# Redesigning a minibinder for a DUF1569 protein

A lone histidine, set in a helix, stands out in a binding site made mostly of loops on a DUF1569 domain-containing protein from Mucilaginibacter. The binder is a 92-residue minibinder.

Target sequence: MLAVDVTDIDGVQQWLKKLTPVSLPLWGNMTAQQMVEHMINEVQYTNGVKTPIDIGLPPDFKEQKKLWVYTDEPIPRNVVLGQLPDKYTYPNLETAKWQLLVEIENFHQHHNVNPGIEILHGGFGMMTYNEWIKWHNKHFTHHFKQFGLIE

Starting binder: MSLVQEALEEAKRIIREEYGEDPDDFEKFFRYGKRENLVEGLKKLGVDPDSLEEGKDYLLVLAVRDEDDPSDPSNVDVVVVLNVGDDDDLDW

Folding the sequences together gives this model.
């Protein structure tokens, strides 16, 4: 069952309050701030700030979207998704958390101002606003579990 | 160290030592999949897909200079290509 709801900004903020600069992931090697900045970056590809890279879709992208976006199947721990931050863009974790909340709000505003736009996901093809909400919910839940913010 | 961390450090080394540039001036991206799923992207980026073995999994590091448009394939470099074996740790 997915726990994060990116349409509930206050809820996201409450879970982020549990994250500290010394929080360790339950698996993997990211720092707390690397995790938050990874999430910022992934949202920025969906809110008009960054243009998705179009390097072609796998032949089974429709089946992959059906599986990962339209079910509760959790993301496996060992799946590499998108950009890995190799340095910090923000001066500290609290600034990064604030920026993430801004990026989520911009995601909703981008789709409210541009109804019906679709944005490319490199593994799933063109995705609607509601499909992006489902994917962001799953992706946030994955990393929030990674850091023990959600049981 | 996971394979993802090793690939990132190798990409930084290549940018620093072979490109002669600062790795911090590049945005870096990971792609992972079987060769068959990467072929179209590799062709767009000017990499011969035949350099990769059919049926094998690969981890790629792509790099784009911060000032360049990443939607233009000529600005995207494939910096690292690694075969992913069964024992490799992809956690990040």
């Amino acid at each position: 069952m997915l726990a994060v709801d990116v349409t509930d900004i206050d809820g996201v903020q409450q879970w982020l309050k549990k994250l500290t600069p010394v929080s360790l992931p339950l698996w993997g090697n990211m720092t707390a701030q690397q995790m938050v900045e990874h999430m910022i970056n992934e949202v920025q590809y969906t809110n008009g700030v960054k243009t998705p890279i179009d390097i072609g879709l796998p032949p089974d992208f429709k089946e992959q979207k059906k599986l990962w976006v339209y079910t509760d199947e959790p993301i496996p721990r060992n799946v590499v998704l998108g950009q890995l931050p190799d340095k910090y863009t923000y001066p500290n974790l609290e600034t990064a958390k604030w920026q993430l909340l801004v990026e989520i709000e911009n995601f909703h505003q981008h789709h409210n101002v541009n109804p019906g736009i679709e944005i490319l996901h490199g593994g799933f093809g063109m995705m609607t606003y509601n499909e992006w909400i489902k994917w962001h919910n799953k992706h946030f839940t994955h990393h929030f579990k990674q850091f023990g913010l959600i049981e | 160290m996971s394979l993802v961390q090793e690939a990132l450090e190798e990409a930084k080394r290549i940018i620093r030592e072979e490109y002669g540039e600062d790795p911090d001036d590049f945005e870096k991206f990971f792609r992972y999949g079987k060769r068959e799923n990467l072929v179209e992207g590799l062709k767009k980026l000017g990499v011969d897909p035949d350099s990769l073995e059919e049926g094998k999994d690969y981890l790629l590091v792509l790099a784009v200079r911060d000032e360049d448009d990443p939607s233009d394939p000529s600005n995207v470099d494939v910096v690292v290509v690694l075969n992913v074996g069964d024992d490799d740790d992809l956690d990040w």

All structures here are modeled, so every effect on binding is a prediction, not a measurement. Each mutant is compared with the template, the best design so far. Swapped residues always belong to the binder.

## F29->M/E40->D

F29, on the first strand, rests against target Y45, I53 and Q83; E40, in the second helix, grazes target I55. The pair is predicted to be harmless but no help. M29 still covers target Y45 and I53, suggesting that a ring is dispensable, while D40 makes no lasting contact. The template stays.

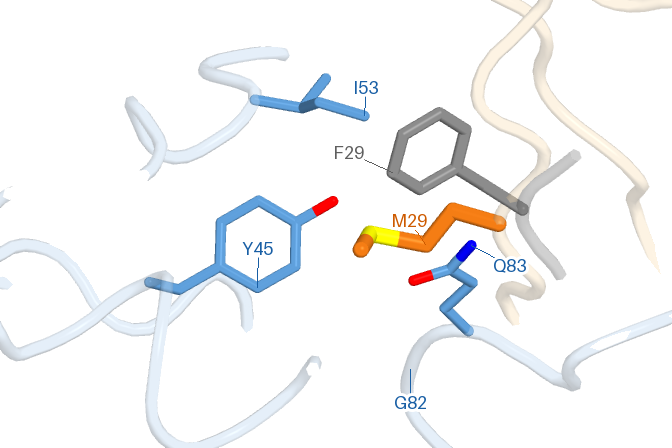
F29->M, with the old side chain gray, the new one orange, and target Y45, I53, G82 and Q83 blue. These views use one predicted model apiece and draw its polar contacts as dashes; the text follows the consensus of the predictions, so the two can differ.

## K44->R/W92->F

K44, in the second helix, forms a salt bridge with target D54 and touches I55. The terminal W92 lies against target H38, V80, Q83 and L84. This mutant is predicted to bind much more tightly and becomes the template. R44 keeps the bridge and also reaches target G56. F92 settles against target M30, H38, P85 and H143, with a backbone hydrogen bond to Q146. The smaller ring may fit better, though either swap could supply the gain.

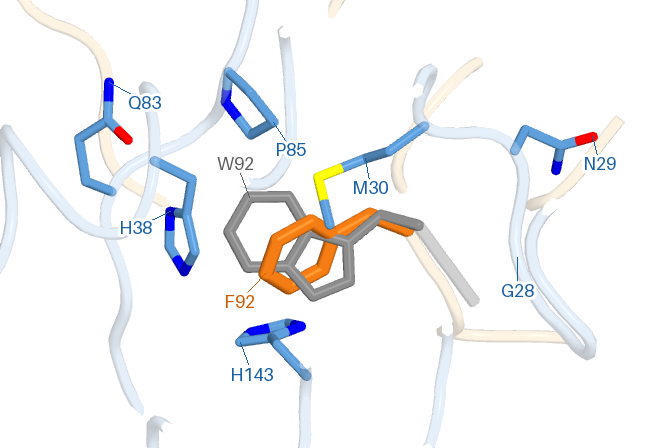
W92->F beside target M30, H38, Q83, P85 and H143.

## Y32->I/L45->F

Y32, on the first strand, makes a backbone hydrogen bond with target V80; L45, in the second helix, leans on target I55. Together the swaps are predicted to be harmful and are dropped. I32 loses steady contact. F45 still meets target I55, but binder L62 no longer does, so the larger ring may crowd its neighbors.

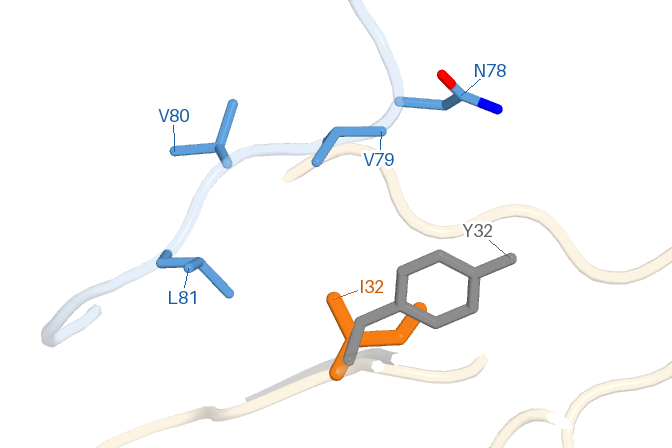
Y32->I near target N78, V79, V80 and L81.

## P23->Y/R31->M

Loop residue P23 brushes target D86. Strand residue R31 lies along target I55 and hydrogen-bonds to the G56 backbone. Predicted binding is far weaker, and the template stands. No reliable placement emerges. Methionine cannot supply arginine's side-chain hydrogen bond, but removing proline could also unsettle the loop.

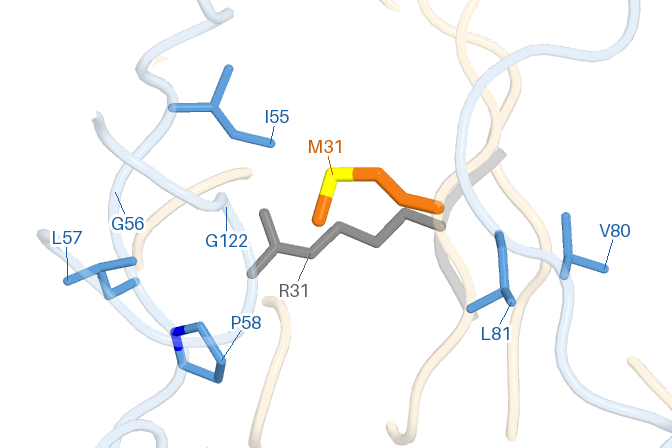
R31->M beside target I55, G56, L57 and P58.

## E40->I/R44->Q

E40 skims target I55 and L57, while R44 lies across target D54, I55 and G56, pairing with the aspartate's charge. The swaps are predicted to be very harmful and are discarded. The model cannot settle on a bound arrangement. Losing the salt bridge is a plausible cause, although I40 may contribute.

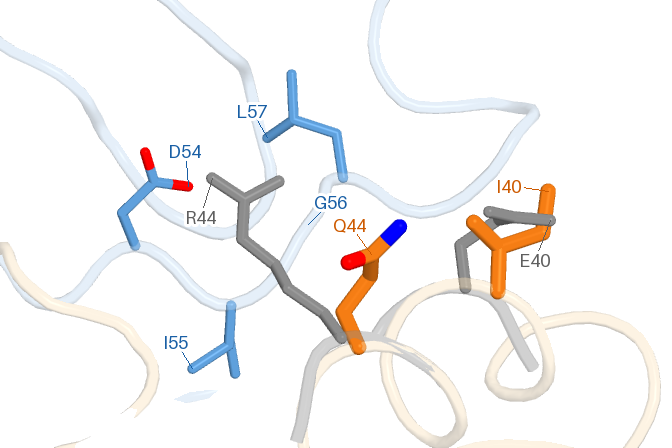
R44->Q/E40->I laid onto the template's pose, near target D54, I55, G56 and L57.

## S2->N/F29->H

S2, near the amino terminus, scarcely meets target N29; F29 covers target Y45, I53, G82 and Q83. Predicted binding is essentially unchanged, so the template stays. N2 remains peripheral, and H29 keeps much of the packing while hydrogen-bonding to target Y45. The position apparently accepts a polar ring too.

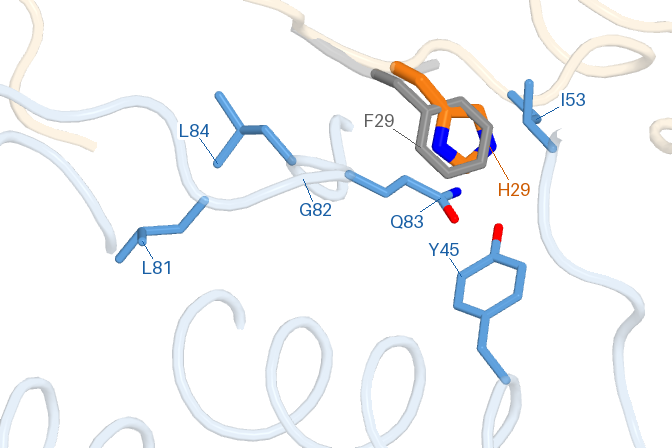
F29->H among target Y45, I53, G82 and Q83.

## E40->Y/L90->D

E40 sits at the fringe of target I55 and L57, and L90, in the tail, only grazes target R77 and N78. This mutant is predicted to bind far more weakly and is set aside. Its position on the target is uncertain, and such faint original contacts do not explain the loss.

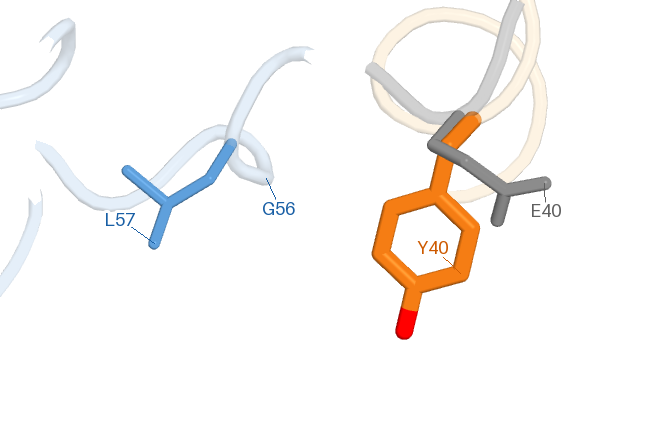
E40->Y laid onto the template's pose, near target G56 and L57.

## E27->L/D69->W

E27, on the first strand, forms a salt bridge with target K50 and a hydrogen bond with Q83. Loop residue D69 brushes target T51. The predicted harm is large, and neither swap is kept. W69 spreads over target Y45, T51 and I53, but L27 hardly reaches the target. The added hydrophobic contact probably cannot replace glutamate's polar bonds, or the bulky ring may itself disturb the fit.

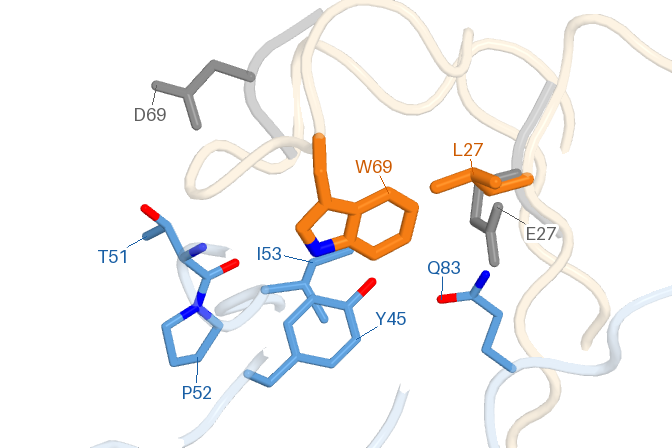
D69->W/E27->L, with the old binder laid onto the new pose, near target Y45, T51, I53 and Q83.

## K12->R/G85->D

K12, in the first helix, just reaches target D86; G85, in a loop, has no steady contact. The pair is predicted to be helpful and enters the template. R12 lies against target D86 and forms a salt bridge, plausibly aided by its broad charged tip. D85 stays off the target, though an indirect contribution is possible.

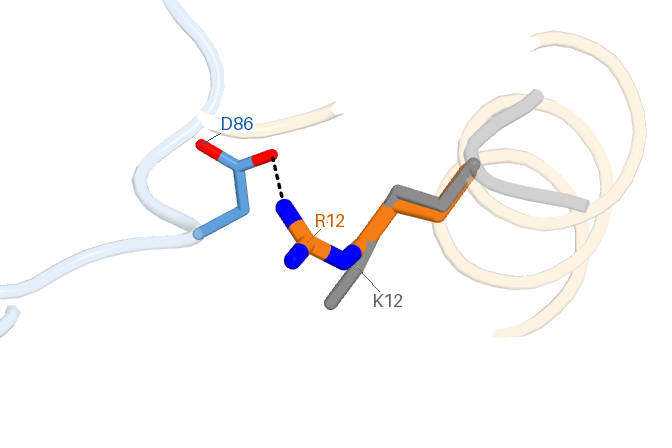
K12->R beside target D86.

## F30->P/F92->V

F30, on the first strand, touches target G82 and L84 and shares a backbone hydrogen bond with G82. F92 nestles against target M30, H38, P85 and H143. The mutant is predicted to bind more weakly and goes no further. P30, which has no backbone NH, loses the bond. V92 bonds to the backbone of target N29 and M30 but leaves H38 uncovered. Either loss could matter.

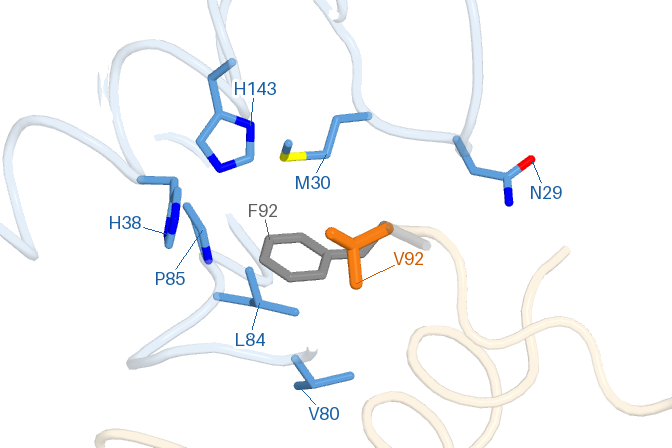
F92->V near target N29, M30, H38, L84 and H143.

## D66->K/S71->I

Both positions lie in a loop: D66 forms a salt bridge with target K87, and S71 skims target T51, P52 and D54. These swaps are predicted to be very harmful, leaving the template unchanged. I71 presses on target T51 and D54, while K66 loses contact. Reversing a charge beside a target lysine is a likely cost, but I71 may share the blame.

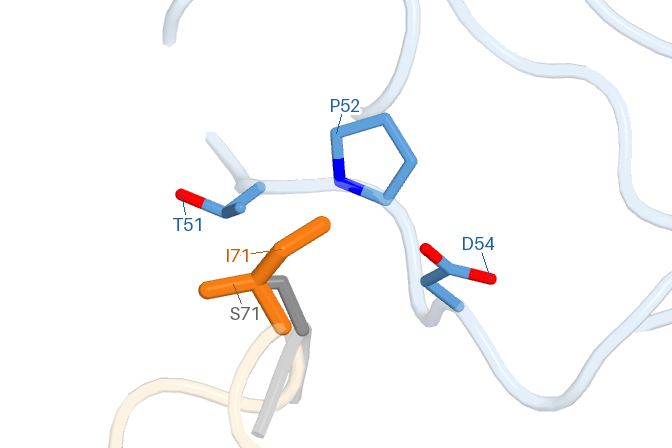
S71->I beside target T51, P52 and D54.

## L45->I/S71->H

L45 rests on target I55, and S71 lightly meets target T51, P52 and D54. Much weaker binding is predicted, so the template holds. I45 keeps its contact and H71 lies against target T51 and D54, but binder P70 loses its backbone hydrogen bond to target D54. Extra bulk at 71 may displace the loop.

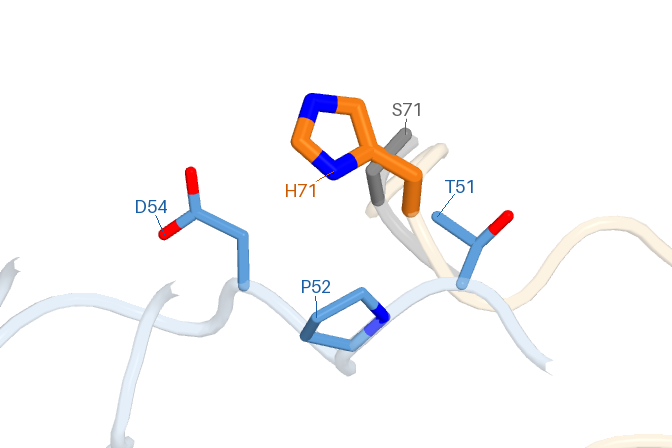
S71->H beside target T51, P52 and D54.

## F29->S/V76->I

F29 spans target Y45, I53, G82 and Q83; loop residue V76 touches target I53 and I55. The mutant is predicted to bind more tightly and takes over as template. S29 trades the ring's packing for a hydrogen bond to the target G82 backbone. I76 retains both isoleucine contacts, perhaps filling the space better. Neither swap is tested alone.

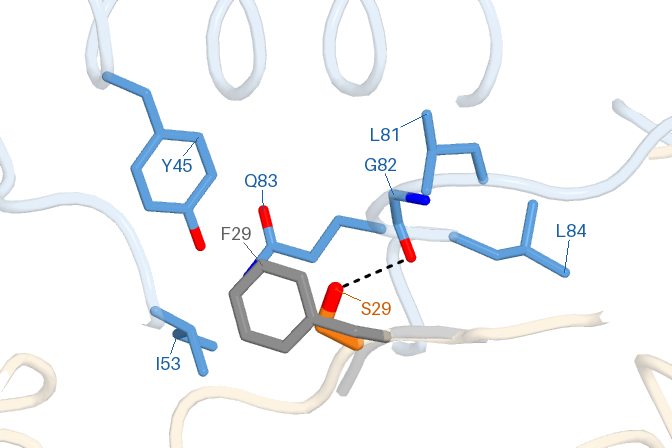
F29->S among target Y45, I53, G82 and Q83.

## R12->K/A63->V

R12 forms a salt bridge with target D86, while A63, on the second strand, has no steady target contact. The pair is predicted to be harmful and is not adopted. K12 keeps the bridge and V63 stays off the target, yet binder Q5, L8 and L59 lose contacts. Arginine may seat the helix better, or valine may disturb the binder's own packing.

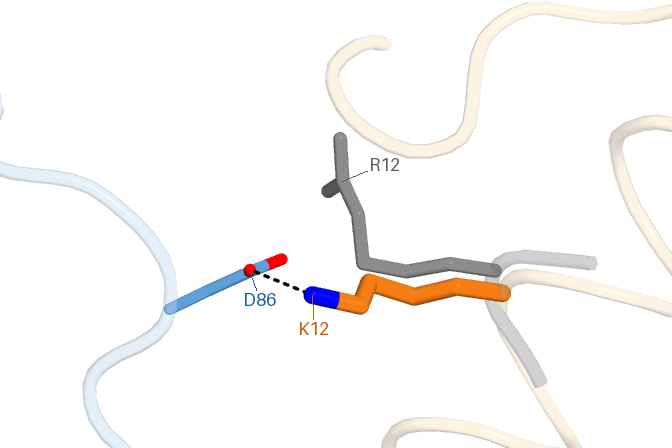
R12->K beside target D86.

## N37->E/S71->A

N37, in the second helix, grazes target P58, P59 and D60; S71 brushes target T51, P52 and D54. Predicted binding weakens, and the template remains. E37 puts a negative charge near target D60, suggesting repulsion. A71 keeps the same faint contacts, though its missing hydroxyl could matter.

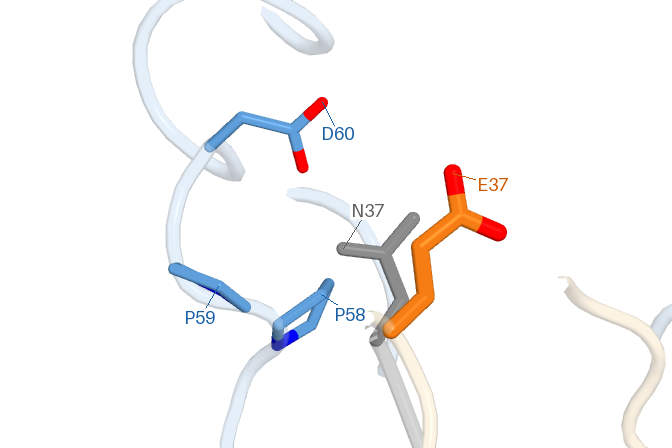
N37->E near target P58, P59 and D60.

## L8->A/S71->D

L8, in the first helix, leans on target L84 and D86; S71 borders target T51, P52 and D54. This mutant is predicted to bind far more weakly and is dropped. No dependable complex emerges. Alanine likely gives up hydrophobic contact, while D71 may repel target D54.

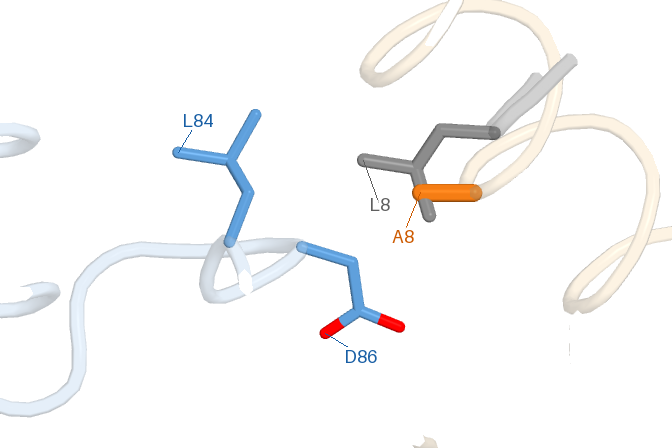
L8->A near target L84 and D86.

## The best design

The best design carries K12->R/F29->S/K44->R/V76->I/G85->D/W92->F. It is predicted to bind much more tightly than the start, with a confidently modeled interface.

Final binder: MSLVQEALEEARRIIREEYGEDPDDFEKSFRYGKRENLVEGLKRLGVDPDSLEEGKDYLLVLAVRDEDDPSDPSNIDVVVVLNVDDDDDLDF

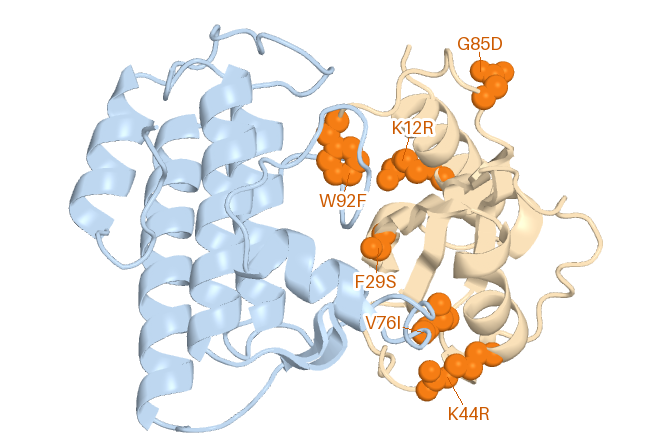
The whole final complex, with the target pale blue, the binder pale orange and the changed side chains as orange spheres.

## What this target wants

The predictions favor hydrophobic cover: binder L45, L62, V64 and I76 around target I53 and I55, binder V4, F30, Y32 and L59 on target V80, and binder L8 on target L84. They favor an aromatic residue at binder position 92 against target H38, with phenylalanine in the best design. Binder position 29 tolerates varied side chains, including serine.

Backbone hydrogen bonds join binder F30 to target G82 and binder P70 to target D54. Around them, the predictions favor complementary charges: binder R12 and K28 at target D86, and binder E27 at target K50. Arginine is also favored at binder positions 31 and 44, beside target I55, although R44's salt bridge is absent from the final model.

Because swaps come in pairs, the warnings are tentative. The predictions disfavor proline at binder position 30, shrinking binder L8 or F92, reversing the charge of binder D66, and adding acids near target D54 or D60. Every mutant that replaces binder S71, whether with a larger or smaller residue, is predicted to bind more weakly, so serine is the favored choice there.